# Changing a minibinder against a bacterial STAS domain-containing protein

The binder covers a mostly helical surface on its target, a bacterial STAS domain-containing protein. Leucine, isoleucine and valine side chains make this surface oily, and arginines bring positive charge to its edges.

Target sequence: MIERSADRLNVSGAMVMDNARVLLGEGCAQMTKGDVVFDLSAVAEADSSAVAVMLGWLRHAVRIGAKVSFSGVPAGVLSLAELYGITALLPQA

Starting binder, 91 residues in four helices: SELAKELIAELREKFGGKHPEVDEFIEDFEEFLEENPEADDPEELYELIREHYVEEFEEEEEELDLEELFYYDTIYLYALSKLEAAMAAAQ

Backbone model:
Amino acid sequence: MIERSADRLNVSGAMVMDNARVLLGEGCAQMTKGDVVFDLSAVAEADSSAVAVMLGWLRHAVRIGAKVSFSGVPAGVLSLAELYGITALLPQA
Amino acid sequence: SELAKELIAELREKFGGKHPEVDEFIEDFEEFLEENPEADDPEELYELIREHYVEEFEEEEEELDLEELFYYDTIYLYALSKLEAAMAAAQ
């Protein structure tokens, strides 16, 4: 679930394969030009699809001219990003 | 252009040989750059690649599964990131 407050998109619940396409679409639909922070501190469960969704949000940011960063990224997600060699592609606030 | 060749070499070094789909996307990207040899500085390459990545891909993005999108996004976001760093260093 994604709820926007000012320039923050607050992600909660799970980021797993079953809901990855929905989360991708919700984040892209609520993203605006300028600075946006995806706050993942309320994400309770995540699998490898979370990293793919985050990159998809970054693709949309490139498309619309938004500047995206992430806060509160779960340690398991950061470990997966490190395993894939893409931690540098995920700007952290 | 030599900057484009350097970029492809870096992508192959970091991501190449790990998965057939990644290698295929890198080859397609290399072919695209070879078709546009006049883009030779970081700013020109950035805009060329950005437009290709987010405007020309739009229809294909609905046809790819999440794993394919992950590989595609990795390649292009990495390329754009390297060019942003190069533009910043030119100041």

All structures and binding effects here are computed estimates that would need confirming by experiment. Each mutant is built on the current lead, the best design so far, and compared with it. Residues belong to the binder unless identified as the target's.

## L7I/L69Q/M87I

L7I/L69Q/M87I — predicted call: better. Positions 7 (helix 1) and 87 (helix 4) make no stable target contact, and Q69 on helix 4 only grazes target R21, L24 and R59. Elsewhere, F57 settles against target R59 and E58 forms a salt bridge with target R63, while E61 loses its bridge to target R59. The contacts do not show which change helps. This mutant becomes the current lead.

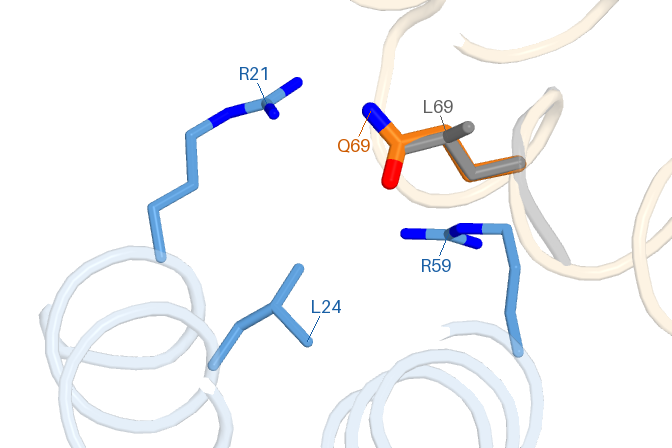
L69Q beside target R21, L24 and R59, with the old side chain gray, the new one orange and target residues blue. The close-ups each come from a single predicted structure, whose polar contacts are dashed; only those that persist from model to model count as bonds in the text.

## Y53F/F57Y/E58D

For Y53F/F57Y/E58D, the predicted outcome is a loss of affinity. On helix 3, F53 keeps the packing against target R59 and V62, Y57 adds a hydrogen bond to target R59, and D58 retains the salt bridge to target R63. These contacts leave the loss unexplained.

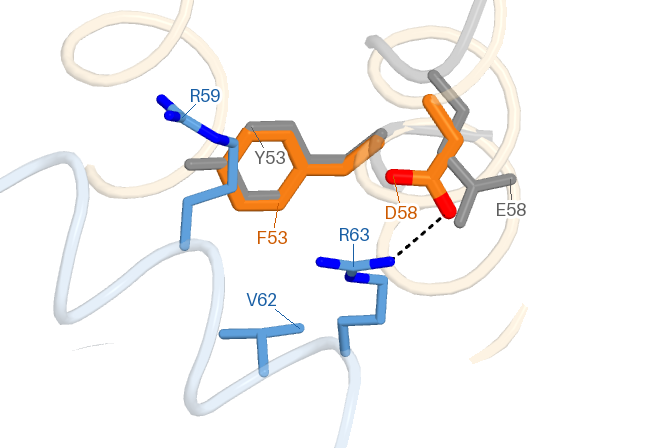
Y53F and E58D with target R59, V62 and R63.

## D65I/L66S/D73Y

The D65I/L66S/D73Y mutant is expected to be far less able to bind. In the current lead, loop residue D65 skims target R21. On helix 4, L66 rests on target M17, S49 and A52, and D73 pairs with target R59. The mutant cannot be placed reliably on the target, plausibly because it gives up both a hydrophobic contact and a salt bridge.

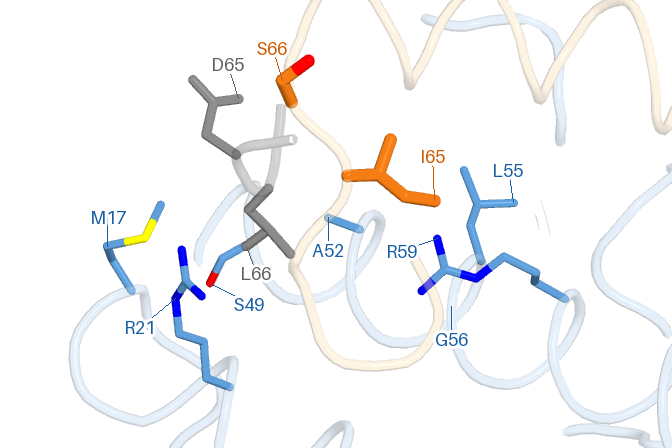
L66S and D65I with target residues including M17, R21, S49 and A52.

## F15I/D65E/L77F

F15I/D65E/L77F — predicted call: far worse. On helix 1, I15 loses phenylalanine's contact with target I86, while E65 stays peripheral. On helix 4, F77 keeps target L58 but trades target L55 for R59, V62 and L89. Nearby Y78 and L80 lose their contacts, suggesting that the ring disturbs how the helix sits.

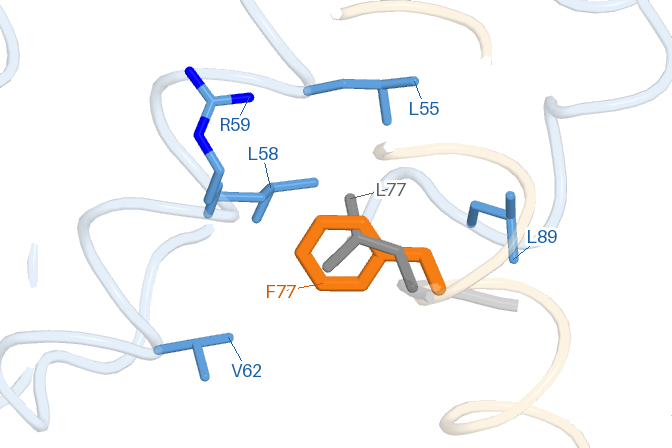
L77F with target L55, L58, R59, V62 and L89.

## F15L/V54F/L66S

For F15L/V54F/L66S, the predicted outcome is a large loss of affinity. F54 on helix 3 keeps valine's contacts with target V62 and R63 and adds target R59. However, L15 no longer lies against target I86, and S66 has no steady partner. The two lost hydrophobic contacts may outweigh the added one.

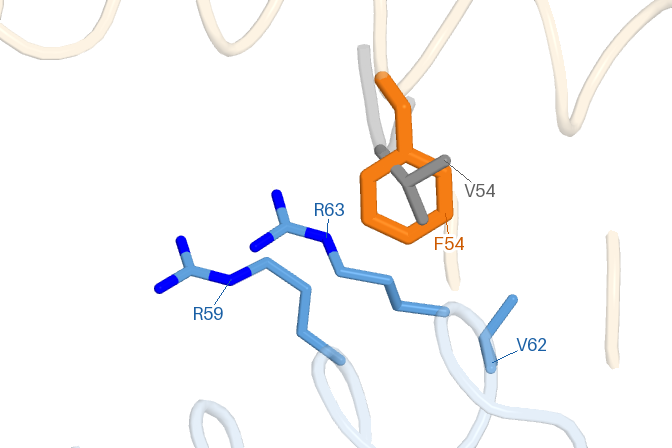
V54F with target R59, V62 and R63.

## F57L/E58R/L66A

The F57L/E58R/L66A mutant is expected to bind far less well. L57 still meets target R59, but R58 replaces the salt bridge to target R63 with a like charge. The short A66 loses leucine's contacts with target M17, S49 and A52. Repulsion and missing packing could both contribute.

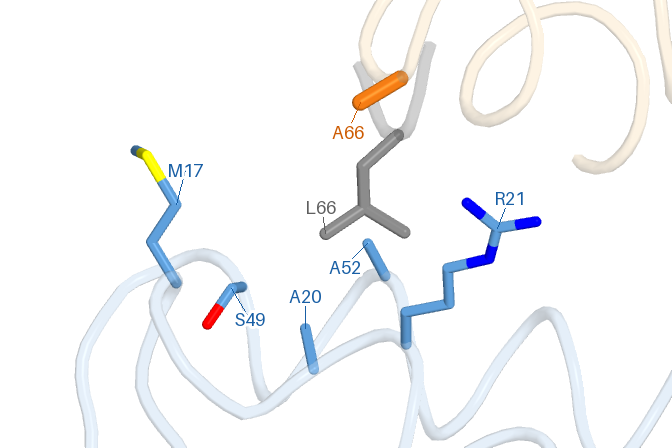
L66A with target M17, A20, R21, S49 and A52.

## K5E/V22Y/S81L

K5E/V22Y/S81L — predicted call: better. S81 on helix 4 only brushes target L89, whereas L81 nestles against target A88 and L89. Positions 5 (helix 1) and 22 (helix 2) make no steady target contact before or after. Elsewhere, K14 regains a hydrogen bond to the backbone of target G85, and L66 moves over to target A20 and R21.

Covering an oily patch with leucine is the simplest explanation, although no mutant tests that change alone. All three changes carry forward into the current lead.

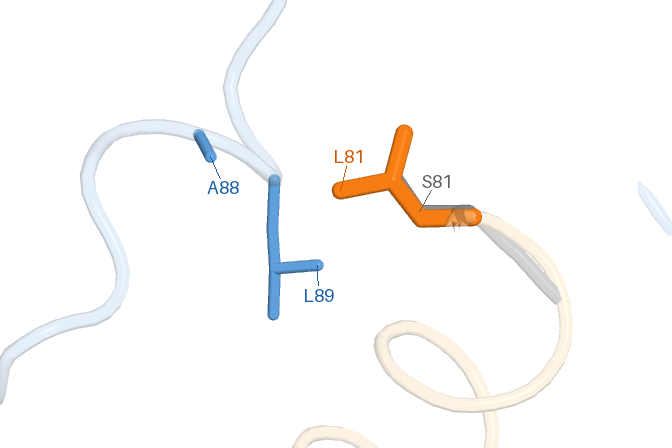
S81L with target A88 and L89.

## D41T/Y72F/Y78F

For D41T/Y72F/Y78F, the predicted outcome is essentially unchanged affinity. Positions 41 (a loop) and 72 (helix 4) have no lasting target contact. F78 leans on target L89 as tyrosine does, so the hydroxyl appears dispensable. The current lead stays.

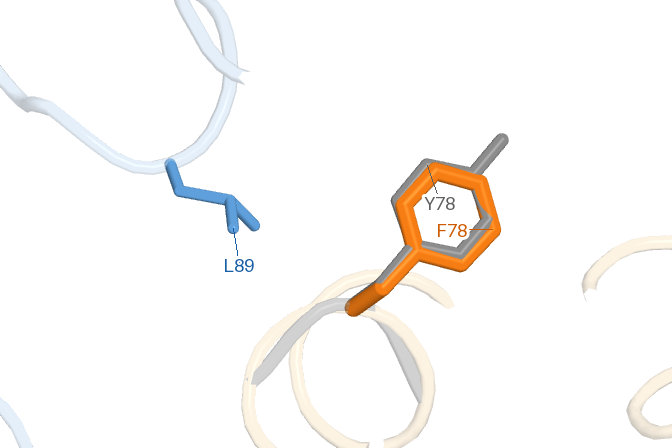
Y78F with target L89.

## Y53E/F57Y/E84K

The Y53E/F57Y/E84K mutant is expected to be less able to bind. E53 gains salt bridges to target R59 and R63 but gives up target V62. Y57 loses the packing against target R59, and position 84 on helix 4 remains out of contact. New charge pairs may be poor compensation for aromatic packing here.

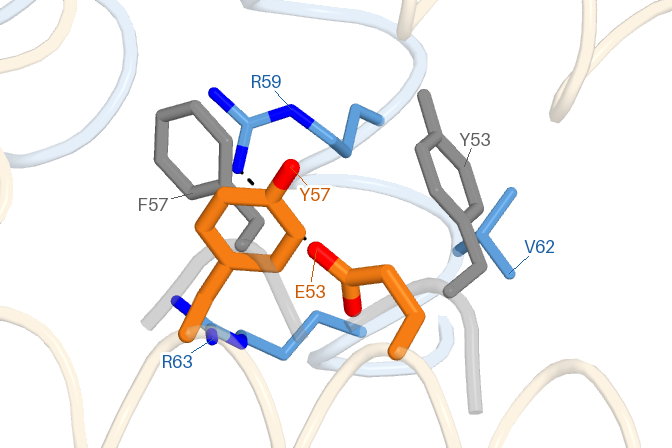
Y53E and F57Y with target R59, V62 and R63.

## K14E/L66E/L81S

K14E/L66E/L81S — predicted call: far worse. E14 loses the hydrogen bond to target G85. E66 leaves target A20 and only skims target R21, and S81 relinquishes target A88 and L89. Contacts disappear at both ends of helix 4, which probably contributes to the size of the drop.

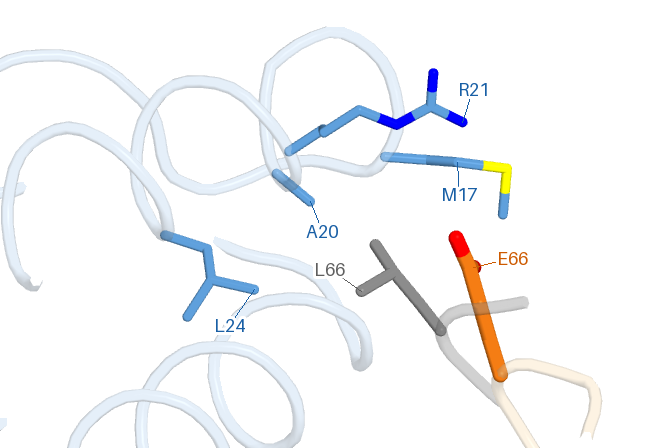
L66E with target M17, A20, R21 and L24.

## V54I/E58D/E60Y

For V54I/E58D/E60Y, the predicted outcome is no real change in affinity. I54 covers target V62 and R63 as valine does, D58 keeps the salt bridge to target R63, and position 60 on helix 3 has no steady partner. Both interface changes preserve their chemistry, which may explain the tolerance. They are not carried forward.

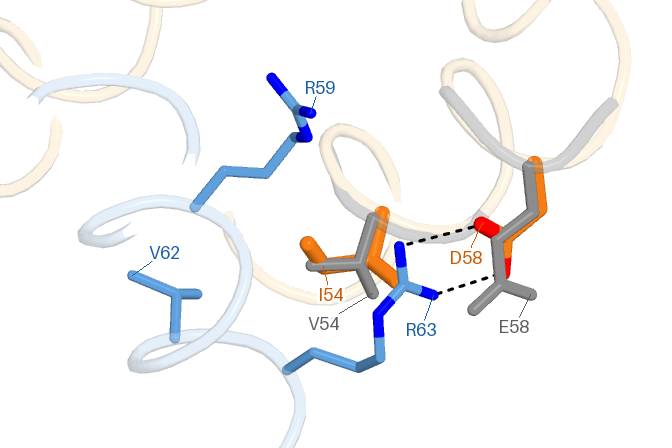
V54I and E58D with target R59, V62 and R63.

## V54D/D73G/L80W

The V54D/D73G/L80W mutant is expected to bind far more weakly. G73 loses the packing against target L55 and the salt bridge to target R59. D54 exchanges hydrophobic packing for a bridge to target R63, and the bulky W80 on helix 4 reaches target R59 as well as V62. The whole binder shifts, suggesting that these side chains do not fit the previous arrangement.

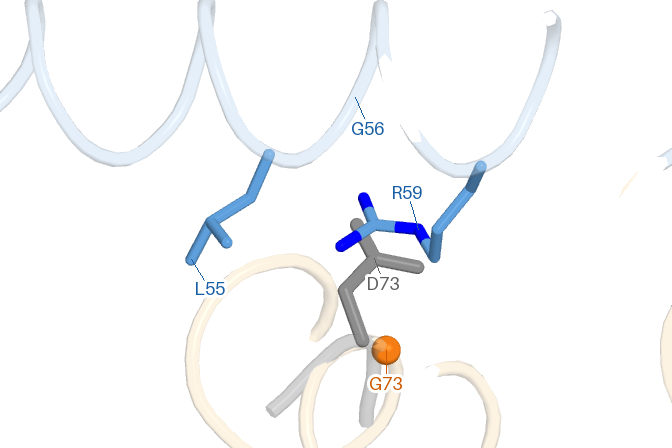
D73G with target L55, G56 and R59.

## F57D/L66Y/L80D

F57D/L66Y/L80D — predicted call: far worse. D57 swaps packing for a salt bridge with target R59, and Y66 keeps target A20 while hydrogen bonding to the backbone of target R21. D80 scarcely reaches target V62, and F15 and Y53 lose their packing. A charge probably suits that valine poorly compared with leucine.

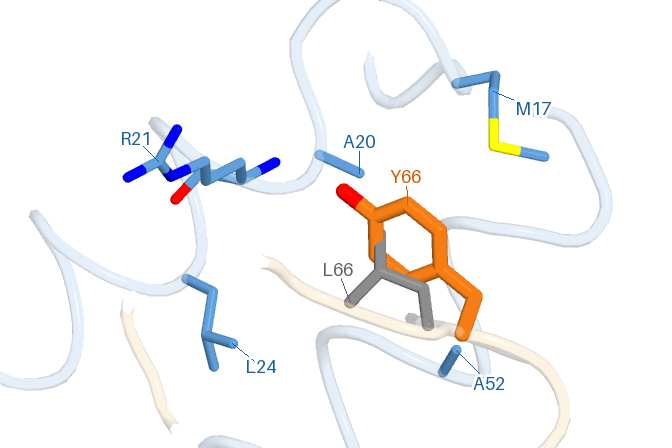
L66Y with target residues including A20 and R21.

## E58Q/D73I/L80Y

For E58Q/D73I/L80Y, the predicted outcome is a large loss of affinity. Each position keeps its neighbors: Q58 hydrogen bonds to target R63, I73 lies against target L55 and R59, and Y80 meets target V62. Both salt bridges vanish, however, which suggests that charge matters beyond contact alone. K14 and F15 also lose their hold.

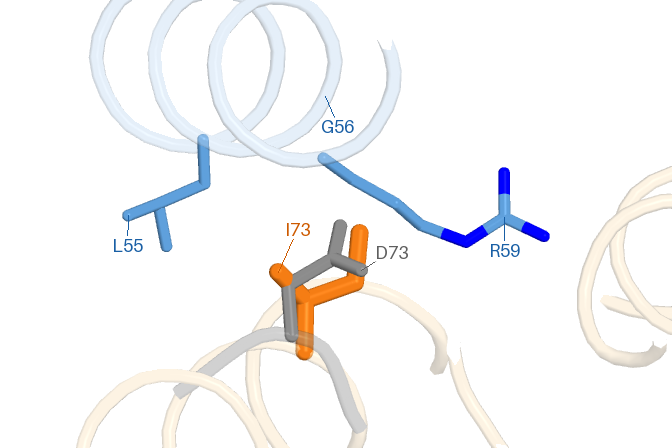
D73I with target L55, G56 and R59.

## L66F/L77F/L80N

The L66F/L77F/L80N mutant is expected to be far less able to bind. F66 leaves target R21 and spreads over target A20, S49, A52 and V53. F77 again loses target L55, N80 loses target V62, and E58 parts from target R63. The larger rings touch more residues, but apparently cannot make up for these losses.

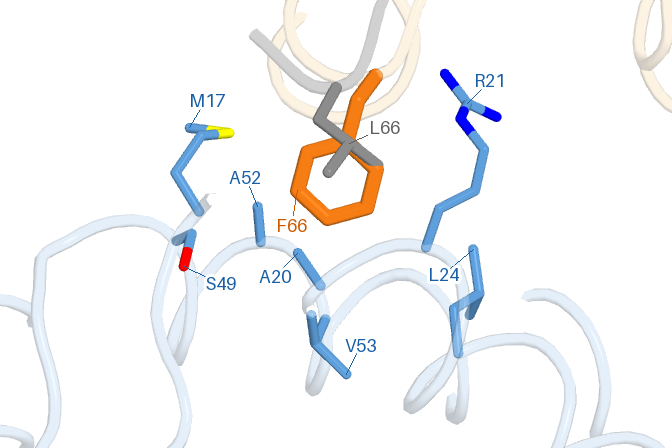
L66F with target residues including A20, S49, A52 and V53.

## V54E/D73W/L77I

V54E/D73W/L77I — predicted call: far worse. W73 lies across target L55, G56 and R59 but cannot form a salt bridge. E54 supplies one to target R59 while abandoning target V62 and R63, and I77 trades target L89 for R59. An acid at 54 does not seem to replace the one at 73, at least in this combination.

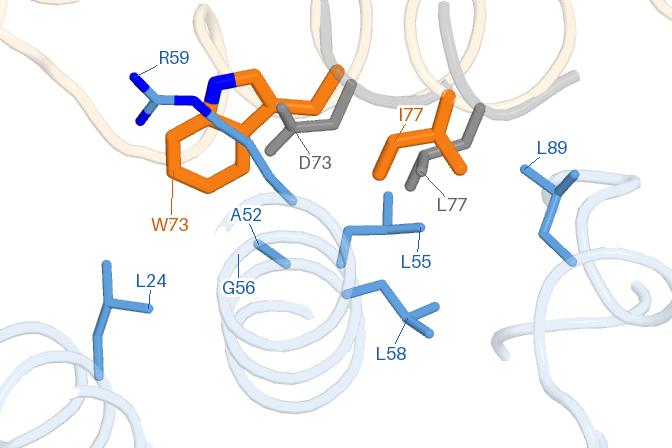
D73W and L77I with target residues including L55, G56, L58, R59 and L89.

## Y53M/V54I/Q69L

For Y53M/V54I/Q69L, the predicted outcome is a loss of affinity. M53 merely brushes target R59, where tyrosine covers target R59 and V62. I54 keeps only target R63, L69 stays marginal, and E58 loses its salt bridge as E61 takes up pairing with target R59 and R63. Since V54I is tolerated in an earlier mutant, the missing ring is a reasonable suspect, though Q69L may contribute.

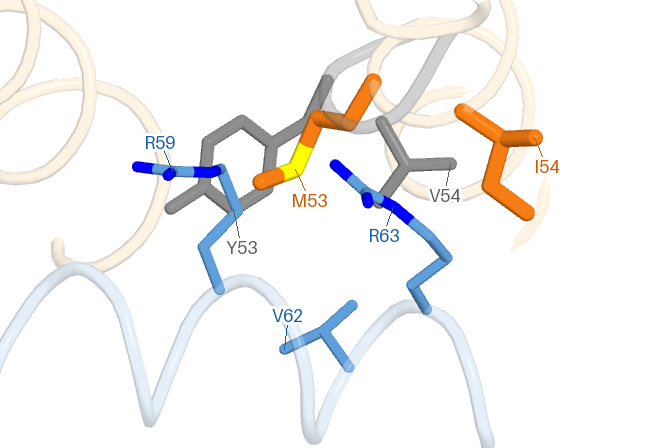
V54I and Y53M with target R59, V62 and R63.

## The resulting design

The best design combines L7I/L69Q/M87I with K5E/V22Y/S81L. It is predicted to bind better than the starting binder, and its interface is modelled with confidence.

Final sequence: SELAEEIIAELREKFGGKHPEYDEFIEDFEEFLEENPEADDPEELYELIREHYVEEFEEEEEELDLEEQFYYDTIYLYALLKLEAAIAAAQ

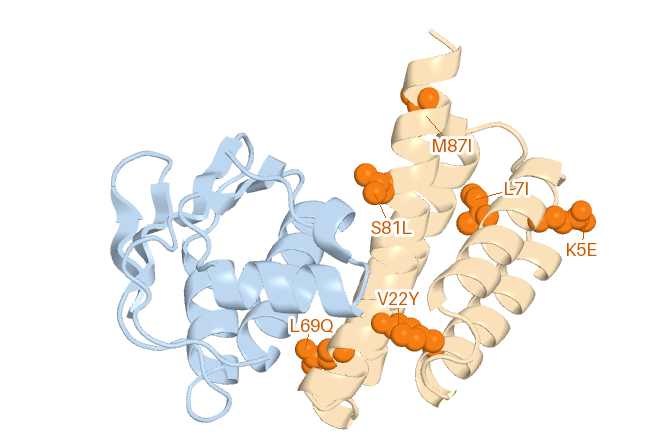
The whole final complex, with the target pale blue, the binder pale orange and side chains that differ from the start as orange spheres.

## What this target wants from a binder

The predictions favor a hydrophobic face on helix 4, with L66 on target A20 and R21, L77 on target L55, L58 and L89, L80 on target V62, and L81 on target A88 and L89. Either tyrosine or phenylalanine serves at 78. F70, never varied, sits among target V51, A52, L55, Y84 and I86. From helix 1, F15 covers target I86 and K14 hydrogen bonds to the backbone of target G85.

Around the target's arginines, the predictions favor acids alongside packing groups. D73 pairs with target R59 and an acid at 58 with target R63. Rings at 53 and 57 lie against target R59, and valine or isoleucine at 54 covers target V62 and R63.

They disfavor replacing the leucines at 66, 77 and 80, removing the acid at 73, shrinking F15, or trading helix 3 packing for extra salt bridges. Because every mutant combines several changes, these preferences for single positions remain inferences.